We began with an antibody Fv modelled against a 2Fe-2S ferredoxin-type domain-containing protein from unclassified Bdellovibrionales. Its heavy chain lay mostly across the target's loops, and its light chain rested against a neighbouring helical stretch. Nobody measured binding here: every structure and every outcome came from a structure prediction model.

The target sequence was: MPDKLHKIKILPLNKEIWIDEITDVREALLKEGIKLKSICGGYSQCGMCKVKIIEGKEFISEIKFLEKGLLGNVFHITKERLSCQLYIKGDITIEIPNN

The starting design was: VH: QVQLTESGPGLVAPSQSLSITCTVSGFDLELSDVHWVRQPPGKGLEWLVVIEVANKPGYNSALKSRLSISKDNSKSQVFLKMNSLQTDDTAMYYCAREGEDMYWGQGTTLTVSS VL: DIELTQSPATLSVTPGDSVSLSCRASQSVNYGLHWYQQKSHESPRLLIKYASTLLSGIPSRFSGSGSGTDFTLSINSVETEDFGMYFCQQSFTRPYTFGGGTKLEIK

The two are predicted to dock like this:
């Protein structure tokens, strides 16, 4: 079992959830009833599970080829990640796009 | 700077098992995926397995029954095991770190021969 | 698994010739196709990522094109340092897969 939980502060909702290091952020959000758009079910094939990293970028998993292909090189500017590919080892703050 | 170094036994007899270690530096193994890829002499590249950030393995389905992968984040090491070796498992074995680019180790040669 | 088929298996050319190498995927990989060069006794070297993006330090005589299932690596005016193996690799769907390679050799 994982020994450490980390806090995700979720904007604009101002909700806080707790996640271990082996659960991806999309799954953690879904378990807490927070809805994200997804066609591919978390396989990074559609690019719809985007979140923006507001704080804690030093604690997030490295971007992958598949993820970068869907986000494009602009992800360095937008600070966007695909939550289905995102793991954390420390507290972060994210923003979920409004709709 | 990202570095990966493979170390293994070099020569193994048929039917025995392989253990290869990938020692890494210059990146956080807790936050990166590491892959194993092999290349038989004079042939192409074959992807074997990945160990993901969450210690989740992903295997080449044709080889899954013979492969296992693990890592020790505190030692910055990734471990590949392969059982029931045959002569056609003779190859160069590489570990590689996936990020914005793919960083490869120098490789280690495995020869399976009696 | 997505199968990548490279053709031709071997290209024999004289330095100064221009060549094109083909990679065909068994199903769409969108732009998630990459090209590696591998010289004798060396690790693979990434030349082109995402079908057409040339990596820093790679000579401009290399270029890539294509999307979906059909991809091409072009070398304009082959130099002696370019001889070796060329592999395509897809990163659209795991497991990642490689093509069988094209050997570029001196005629």
């Amino acid at each position: 079992m994982p020994d450490k939980l980390h806090k995700i502060k979720i904007l604009p909702l101002n909700k806080e959830i707790w996640i271990d290091e082996i659960t991806d952020v999309r799954e953690a959000l879904l378990k807490e009833g927070i809805k994200l758009k997804s066609i591919c079910g978390g396989y990074s094939q559609c690019g719809m599970c985007k979140v923006k990293i507001i704080e804690g970028k030093e604690f997030i998993s490295e971007i992958k080829f598949l993820e970068k292909g869907l986000l494009g090189n602009v992800f360095h500017i937008t600070k966007e990640r695909l939550s289905c590919q995102l793991y954390i080892k420390g507290d972060i703050t994210i923003e979920i796009p409004n709709n | 700077q990202v570095q990966l170094t493979e170390s293994g036994p070099g020569l193994v007899a048929p039917s025995q098992s392989l253990s290869i270690t990938c020692t890494v530096s210059g990146f956080d193994l807790e936050l990166s995926d590491v892959h194993w890829v092999r290349q038989p002499p004079g042939k192409g590249l074959e992807w074997l397995v990945v160990i993901e950030v969450a210690n989740k393995p992903g295997y080449n389905s044709a080889l899954k029954s013979r492969l296992s992968i693990s890592k020790d984040n505190s030692k910055s090491q990734v471990f590949l095991k392969m059982n029931s070796l045959q002569t056609d498992d003779t190859a160069m074995y590489y570990c590689a770190r996936e990020g914005e680019d793919m960083y490869w180790g120098q490789g280690t040669t495995l020869t399976v021969s009696s | 698994d997505i199968e990548l088929t490279q053709s031709p298996a071997t290209l024999s050319v004289t330095p100064g010739d221009s060549v094109s190498l083909s990679c065909r995927a068994s199903q769409s990989v969108n732009y998630g196709l990459h090209w590696y060069q591998q010289k004798s006794h060396e690790s693979p070297r990434l030349l082109i990522k995402y079908a057409s993006t040339l990596l820093s330090g790679i000579p401009s005589r290399f270029s890539g094109s294509g999307s979906g299932t059909d991809f091409t690596l072009s070398i304009n005016s082959v130099e002696t340092e370019d001889f070796g193996m060329y592999f395509c690799q897809q990163s659209f769907t795991r497991p990642y897969t490689f093509g069988g390679g094209t050997k570029l050799e001196i005629k």

Residues were numbered sequentially along each chain, without an antibody numbering scheme. Heavy-chain Asp28 and Glu30 formed salt bridges with target Lys89, heavy-chain Asp33 with target Lys64, and heavy-chain Arg97 with target Glu62. Heavy-chain Leu31 nestled against the target from Phe59 to Ser61, while heavy-chain Val53 and Ala54 leaned on target Tyr87. The two chains met around target Phe65, which touched heavy-chain Met102 and light-chain His34, Tyr50 and Ser91. From here a script chose mutations, and each candidate was compared with the best design so far, the parent sequence.

The first candidate, heavy-chain Glu100Phe, ranked far worse than the starting design. This CDR-H3 glutamate had rested on target Ile63 and hydrogen-bonded to target His76. Phenylalanine could not supply that bond, which may have mattered, but the model found no reliable placement for the antibody, so its new contacts were unknown.

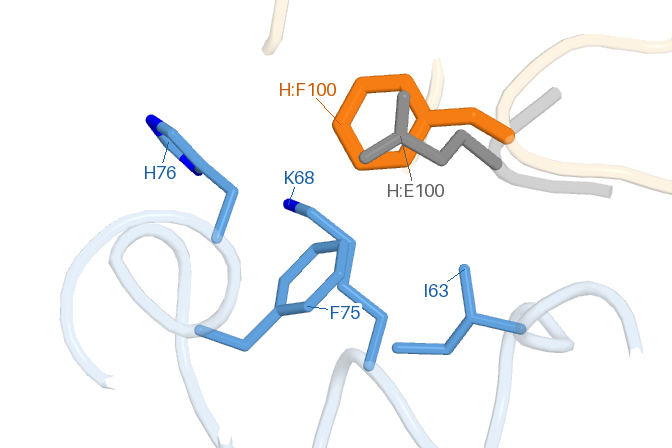
Heavy-chain Glu100Phe, with the old side chain in gray, the new one in orange, and target Ile63, Lys68, Phe75 and His76 in blue. Dashes in these pictures mark polar contacts in a single prediction; the text follows the consensus of the predictions, so the two can differ.

Heavy-chain Val53Phe, in CDR-H2, was strongly disfavored by the calculation. Valine had sat against target Tyr87, and one might have imagined two aromatic rings stacking there. Instead the complex became uncertain, perhaps because the space suited only a compact side chain.

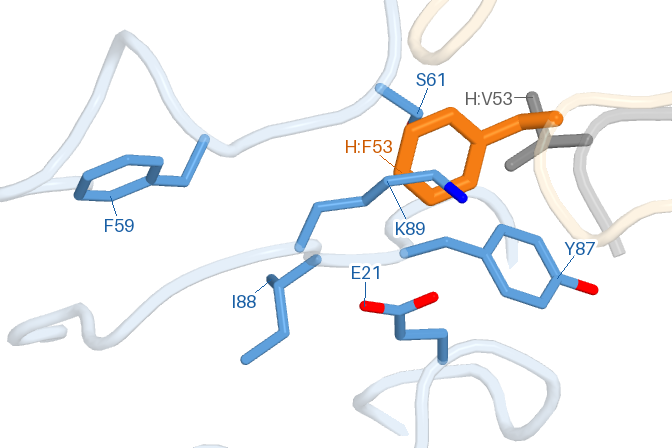
Heavy-chain Val53Phe among target Glu21, Phe59, Ser61, Tyr87, Ile88 and Lys89.

Next came heavy-chain Asp28Trp in CDR-H1, which outperformed the parent sequence in silico. The salt bridge to target Lys89 gave way to packing against the same residue, plausibly because lysine's long hydrocarbon stem offered a surface for the ring. Elsewhere, heavy-chain Glu98 gained packing against target Phe65, and heavy-chain Glu100 traded its packing on target Ile63 for His76, so the benefit need not have been purely local. Trp28 was carried forward.

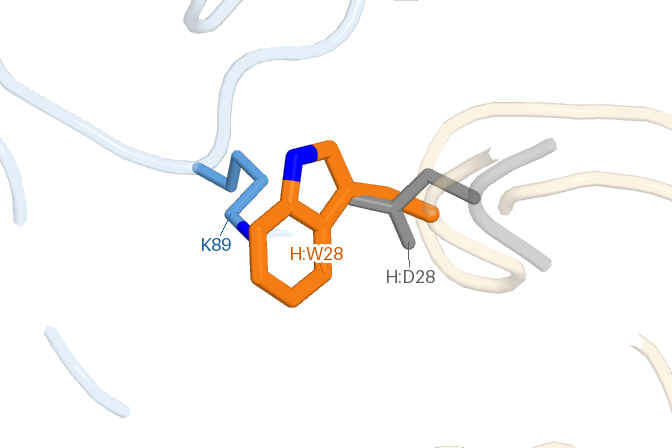
Heavy-chain Asp28Trp beside target Lys89.

On that new parent sequence, heavy-chain Gly99Thr ranked worse. The CDR-H3 glycine had only grazed target Glu62, Ile63 and Phe65, and the threonine version had no dependable docking arrangement. A branched side chain may have crowded the loop or restricted a backbone shape that glycine allowed.

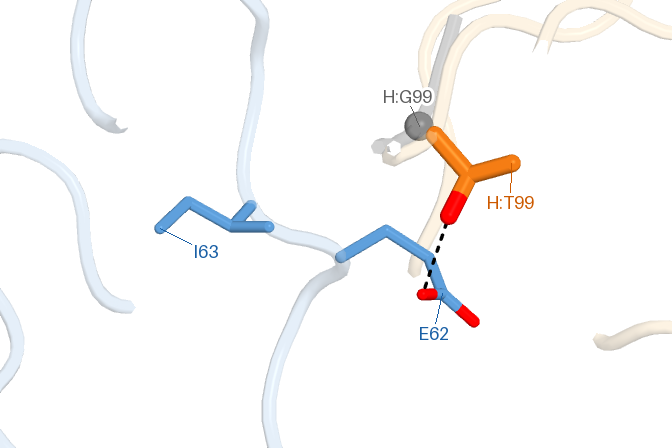
Heavy-chain Gly99Thr near target Glu62 and Ile63.

Light-chain Tyr50Phe, in CDR-L2, underperformed in silico. Tyrosine had hydrogen-bonded to the backbone of target Phe65 and lain against target Lys68. Phenylalanine touched target Phe65, Lys68 and Gly69 but lacked the hydroxyl for that bond. This suggested that a ring here was less useful without its polar tip, even with broader packing.

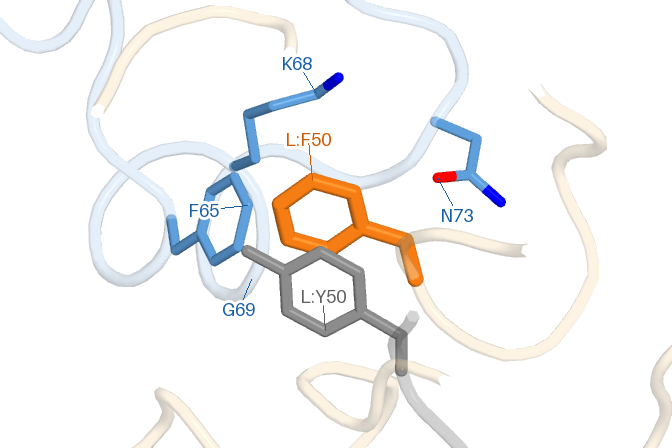
Light-chain Tyr50Phe with target Phe65, Lys68, Gly69 and Asn73.

The next candidate combined heavy-chain Asp33Met, heavy-chain Arg97Ser and light-chain Tyr50Arg, and it ranked far worse. It removed the side chains that formed salt bridges to target Lys64 and Glu62, and it put a positive charge where tyrosine had touched target Lys68. No trustworthy complex emerged. Any of these changes could have hurt, and this candidate alone could not separate them.

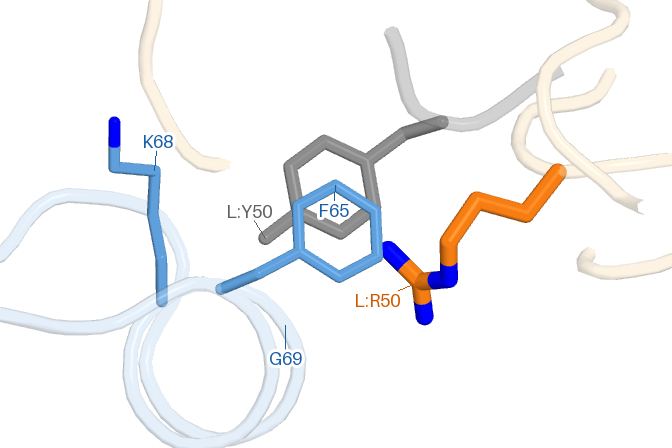
Light-chain Tyr50Arg alongside target Phe65, Lys68 and Gly69.

Tried by itself, heavy-chain Asp33Ser was heavily disfavored by the calculation. The CDR-H1 aspartate had both packed against target Lys64 and paired with its charge. With a small, neutral serine there, the model could not settle the antibody on the target. Both replacements at this position had removed the carboxylate, which pointed to a need for negative charge beside that lysine.

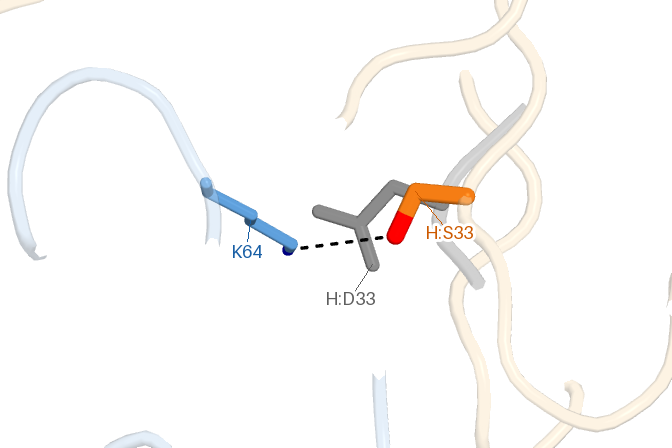
Heavy-chain Asp33Ser next to target Lys64.

Heavy-chain Leu31Ile, also in CDR-H1, ranked about level with the parent sequence. Leucine had touched target Phe59, Ile60, Ser61 and Lys89, with a backbone-to-backbone hydrogen bond to target Glu62. Isoleucine lost that bond and lay against target Ser61, Tyr87 and Lys89. Among other shifts, heavy-chain Glu100 gained a backbone hydrogen bond to target Ile63 but approached the like charge of target Glu62, and heavy-chain Ala54 left target Tyr87. Gains and losses apparently cancelled, and leucine stayed.

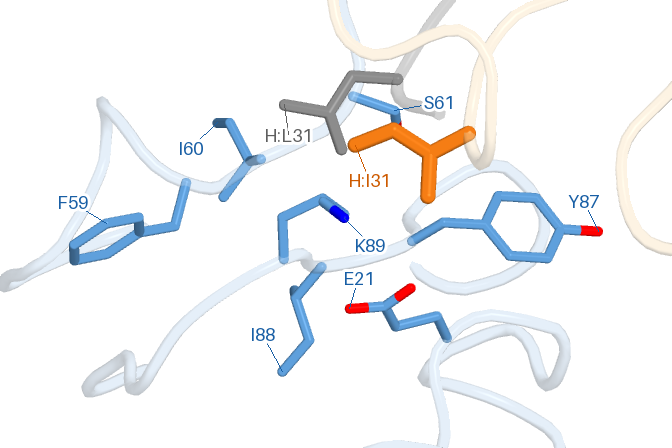
Heavy-chain Leu31Ile amid target residues including Phe59, Ile60, Ser61, Tyr87 and Lys89.

Back in CDR-H2, heavy-chain Val53Pro underperformed by a wide margin in silico. Valine's contact with target Tyr87 could no longer be traced, because the whole arrangement was in doubt. Proline was similar in size, so its constrained backbone was a likelier problem than bulk. Together with the phenylalanine result, this suggested that both size and loop shape mattered here.

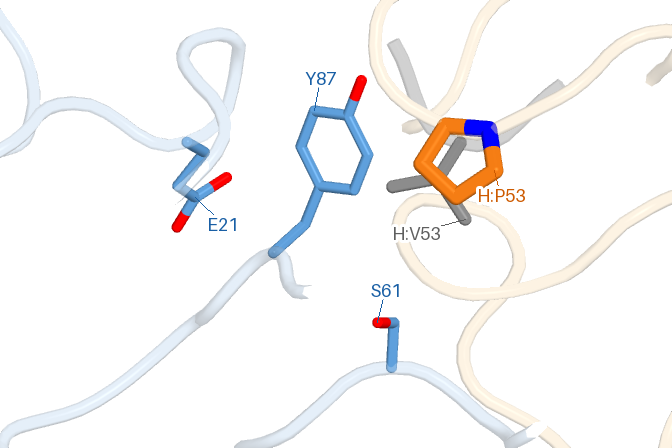
Heavy-chain Val53Pro with target Glu21, Ser61 and Tyr87.

With heavy-chain Asp101Ser, the design ranked far worse. This CDR-H3 aspartate had merely brushed target Phe65, yet the serine variant could not be placed with confidence. The contacts did not explain so large a loss, although the aspartate may have helped hold its own loop in shape.

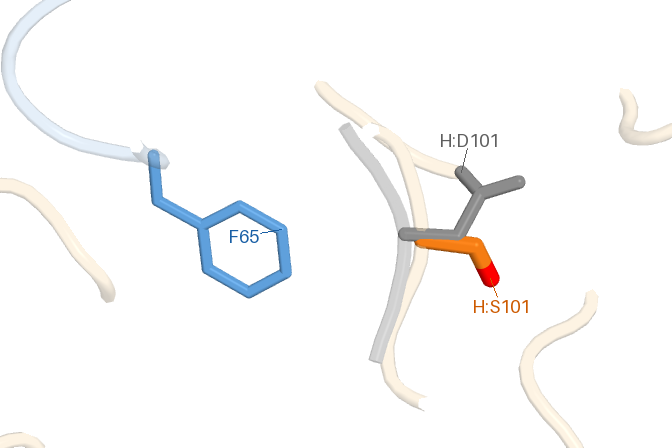
Heavy-chain Asp101Ser near target Phe65.

The calculation sharply disfavored heavy-chain Glu52Trp. The CDR-H2 glutamate had made only glancing contact with target Lys64, and tryptophan yielded no convincing complex. Losing a negative charge near the lysine and adding a very large ring were both possible causes.

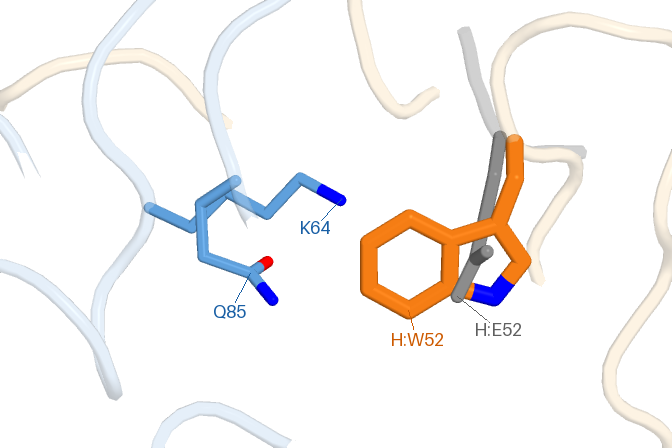
Heavy-chain Glu52Trp laid onto the parent sequence's pose, with target Lys64 and Gln85.

Heavy-chain Glu100Asp ranked worse than the parent sequence. In that parent, glutamate lay against target Lys68 and His76 and hydrogen-bonded to the histidine. Aspartate, shorter by one carbon, formed a salt bridge with Lys68 but lost its hold on His76. Since phenylalanine had also fared poorly, the position seemed to need both reach and a polar end.

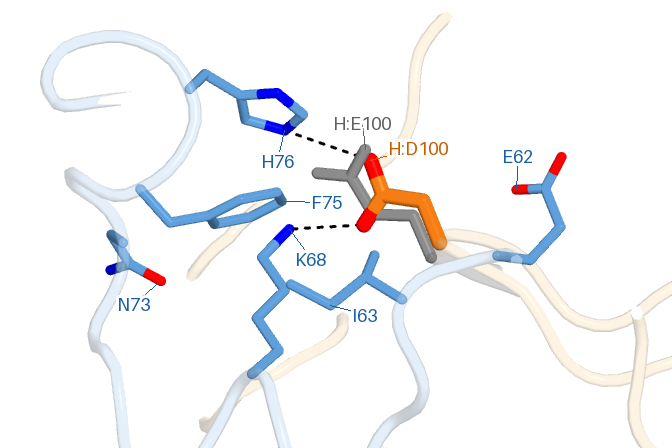
Heavy-chain Glu100Asp among target Glu62, Ile63, Lys68, Asn73, Phe75 and His76.

In CDR-L3, light-chain Arg94Gln greatly underperformed in silico. Arginine had scarcely touched target Lys64, and removing a positive charge near a lysine might have looked helpful. Yet the glutamine variant had no well-defined position on the target, a result the contacts left unexplained.

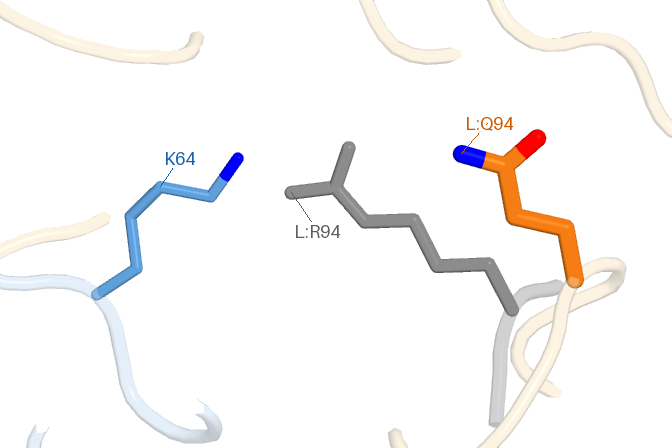
Light-chain Arg94Gln beside target Lys64.

Heavy-chain Leu31Met was disfavored by the calculation. Methionine kept the backbone hydrogen bond to target Glu62 and the contacts with target Ser61 and Lys89, but exchanged target Phe59 and Ile60 for Tyr87 and Ile88. Isoleucine had left Phe59 and Ile60 at no net cost, so that loss alone was a poor explanation. A branched side chain may simply have fitted better than a longer, more flexible one.

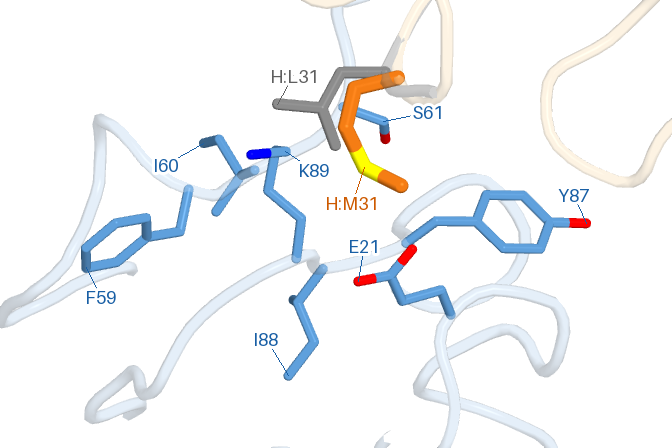
Heavy-chain Leu31Met with target residues including Phe59, Ile60, Ser61, Tyr87, Ile88 and Lys89.

Another candidate brought together heavy-chain Trp28Asp, light-chain Tyr50Glu and light-chain Thr53Glu, and it ranked better. The restored heavy-chain Asp28 packed against target Lys89 and recovered its salt bridge. Light-chain Glu50 gave up tyrosine's hydrogen bond and its contact with target Lys68, only skimming target Phe65 and Gly69. Light-chain position 53, previously without a steady partner, now formed a salt bridge to target Lys68 and a hydrogen bond to target Asn73.

Meanwhile, heavy-chain Glu100 shifted its packing from target His76 back to Ile63, and heavy-chain Glu30 came near the like charge of target Glu21. A more acidic CDR-L2 plausibly suited target Lys68, which had started out close to the positive light-chain Lys49. No mutation could take the credit individually, however, and all three passed into the new parent sequence.

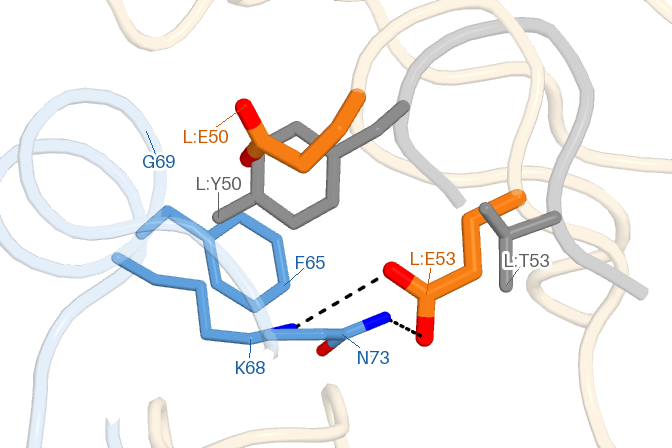
Light-chain Tyr50Glu and Thr53Glu with target Phe65, Lys68, Gly69 and Asn73.

Light-chain Gly32Glu, in CDR-L1, was favored by the calculation over that parent sequence. Glycine had made no consistent contact, whereas glutamate reached target Leu66. No salt bridge appeared, so the gain may have come from the glutamate's hydrocarbon stem lying against the leucine. The mutation was kept.

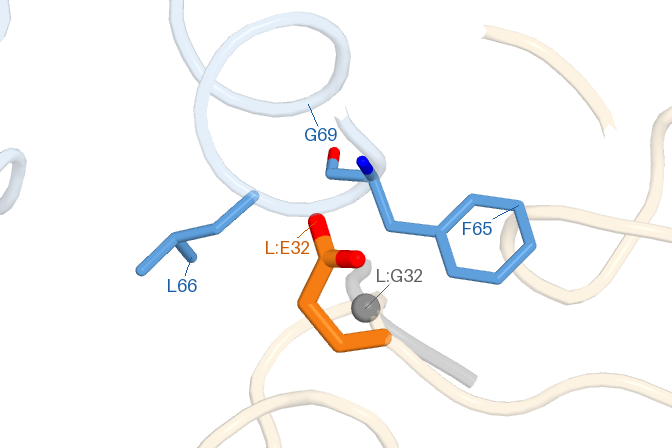
Light-chain Gly32Glu near target Phe65, Leu66 and Gly69.

That candidate was the best overall. It ranked far better than the starting design, although its predicted interface was only moderately confident. With heavy-chain position 28 back to aspartate, the surviving mutations were light-chain Gly32Glu, Tyr50Glu and Thr53Glu.

The final sequence was: VH: QVQLTESGPGLVAPSQSLSITCTVSGFDLELSDVHWVRQPPGKGLEWLVVIEVANKPGYNSALKSRLSISKDNSKSQVFLKMNSLQTDDTAMYYCAREGEDMYWGQGTTLTVSS VL: DIELTQSPATLSVTPGDSVSLSCRASQSVNYELHWYQQKSHESPRLLIKEASELLSGIPSRFSGSGSGTDFTLSINSVETEDFGMYFCQQSFTRPYTFGGGTKLEIK

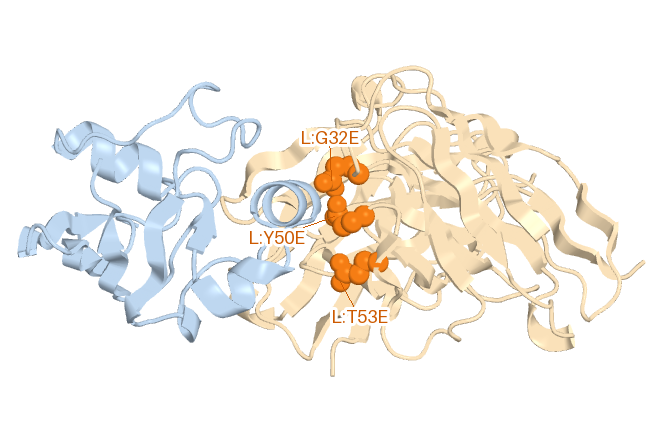
The whole final complex, with the target in pale blue, the binder in pale orange, and the side chains that differ from the start as orange spheres.

So what did this target want from a binder? The predictions favored acidic side chains facing its lysines: heavy-chain Asp33 at Lys64, light-chain Glu53 at Lys68, and heavy-chain Asp28 and Glu30 at Lys89, where tryptophan at position 28 also served. They favored a long, polar glutamate at heavy-chain 100 to reach target His76, and the best design retained heavy-chain Arg97 opposite target Glu62.

For packing, they favored leucine or isoleucine at heavy-chain 31, a compact valine at heavy-chain 53 against target Tyr87, and a side chain at light-chain 32 that reached target Leu66. Target Phe65 remained surrounded by heavy-chain Glu98 and Met102 and light-chain His34 and Ser91, though those positions were never varied.

The predictions disfavored aromatic rings at heavy-chain 52, 53 and 100, proline at heavy-chain 53, methionine at heavy-chain 31, and phenylalanine at light-chain 50. They also went against the replacements tried for heavy-chain Gly99, heavy-chain Asp101 and light-chain Arg94, so a residue that hardly met the target was not necessarily free to change.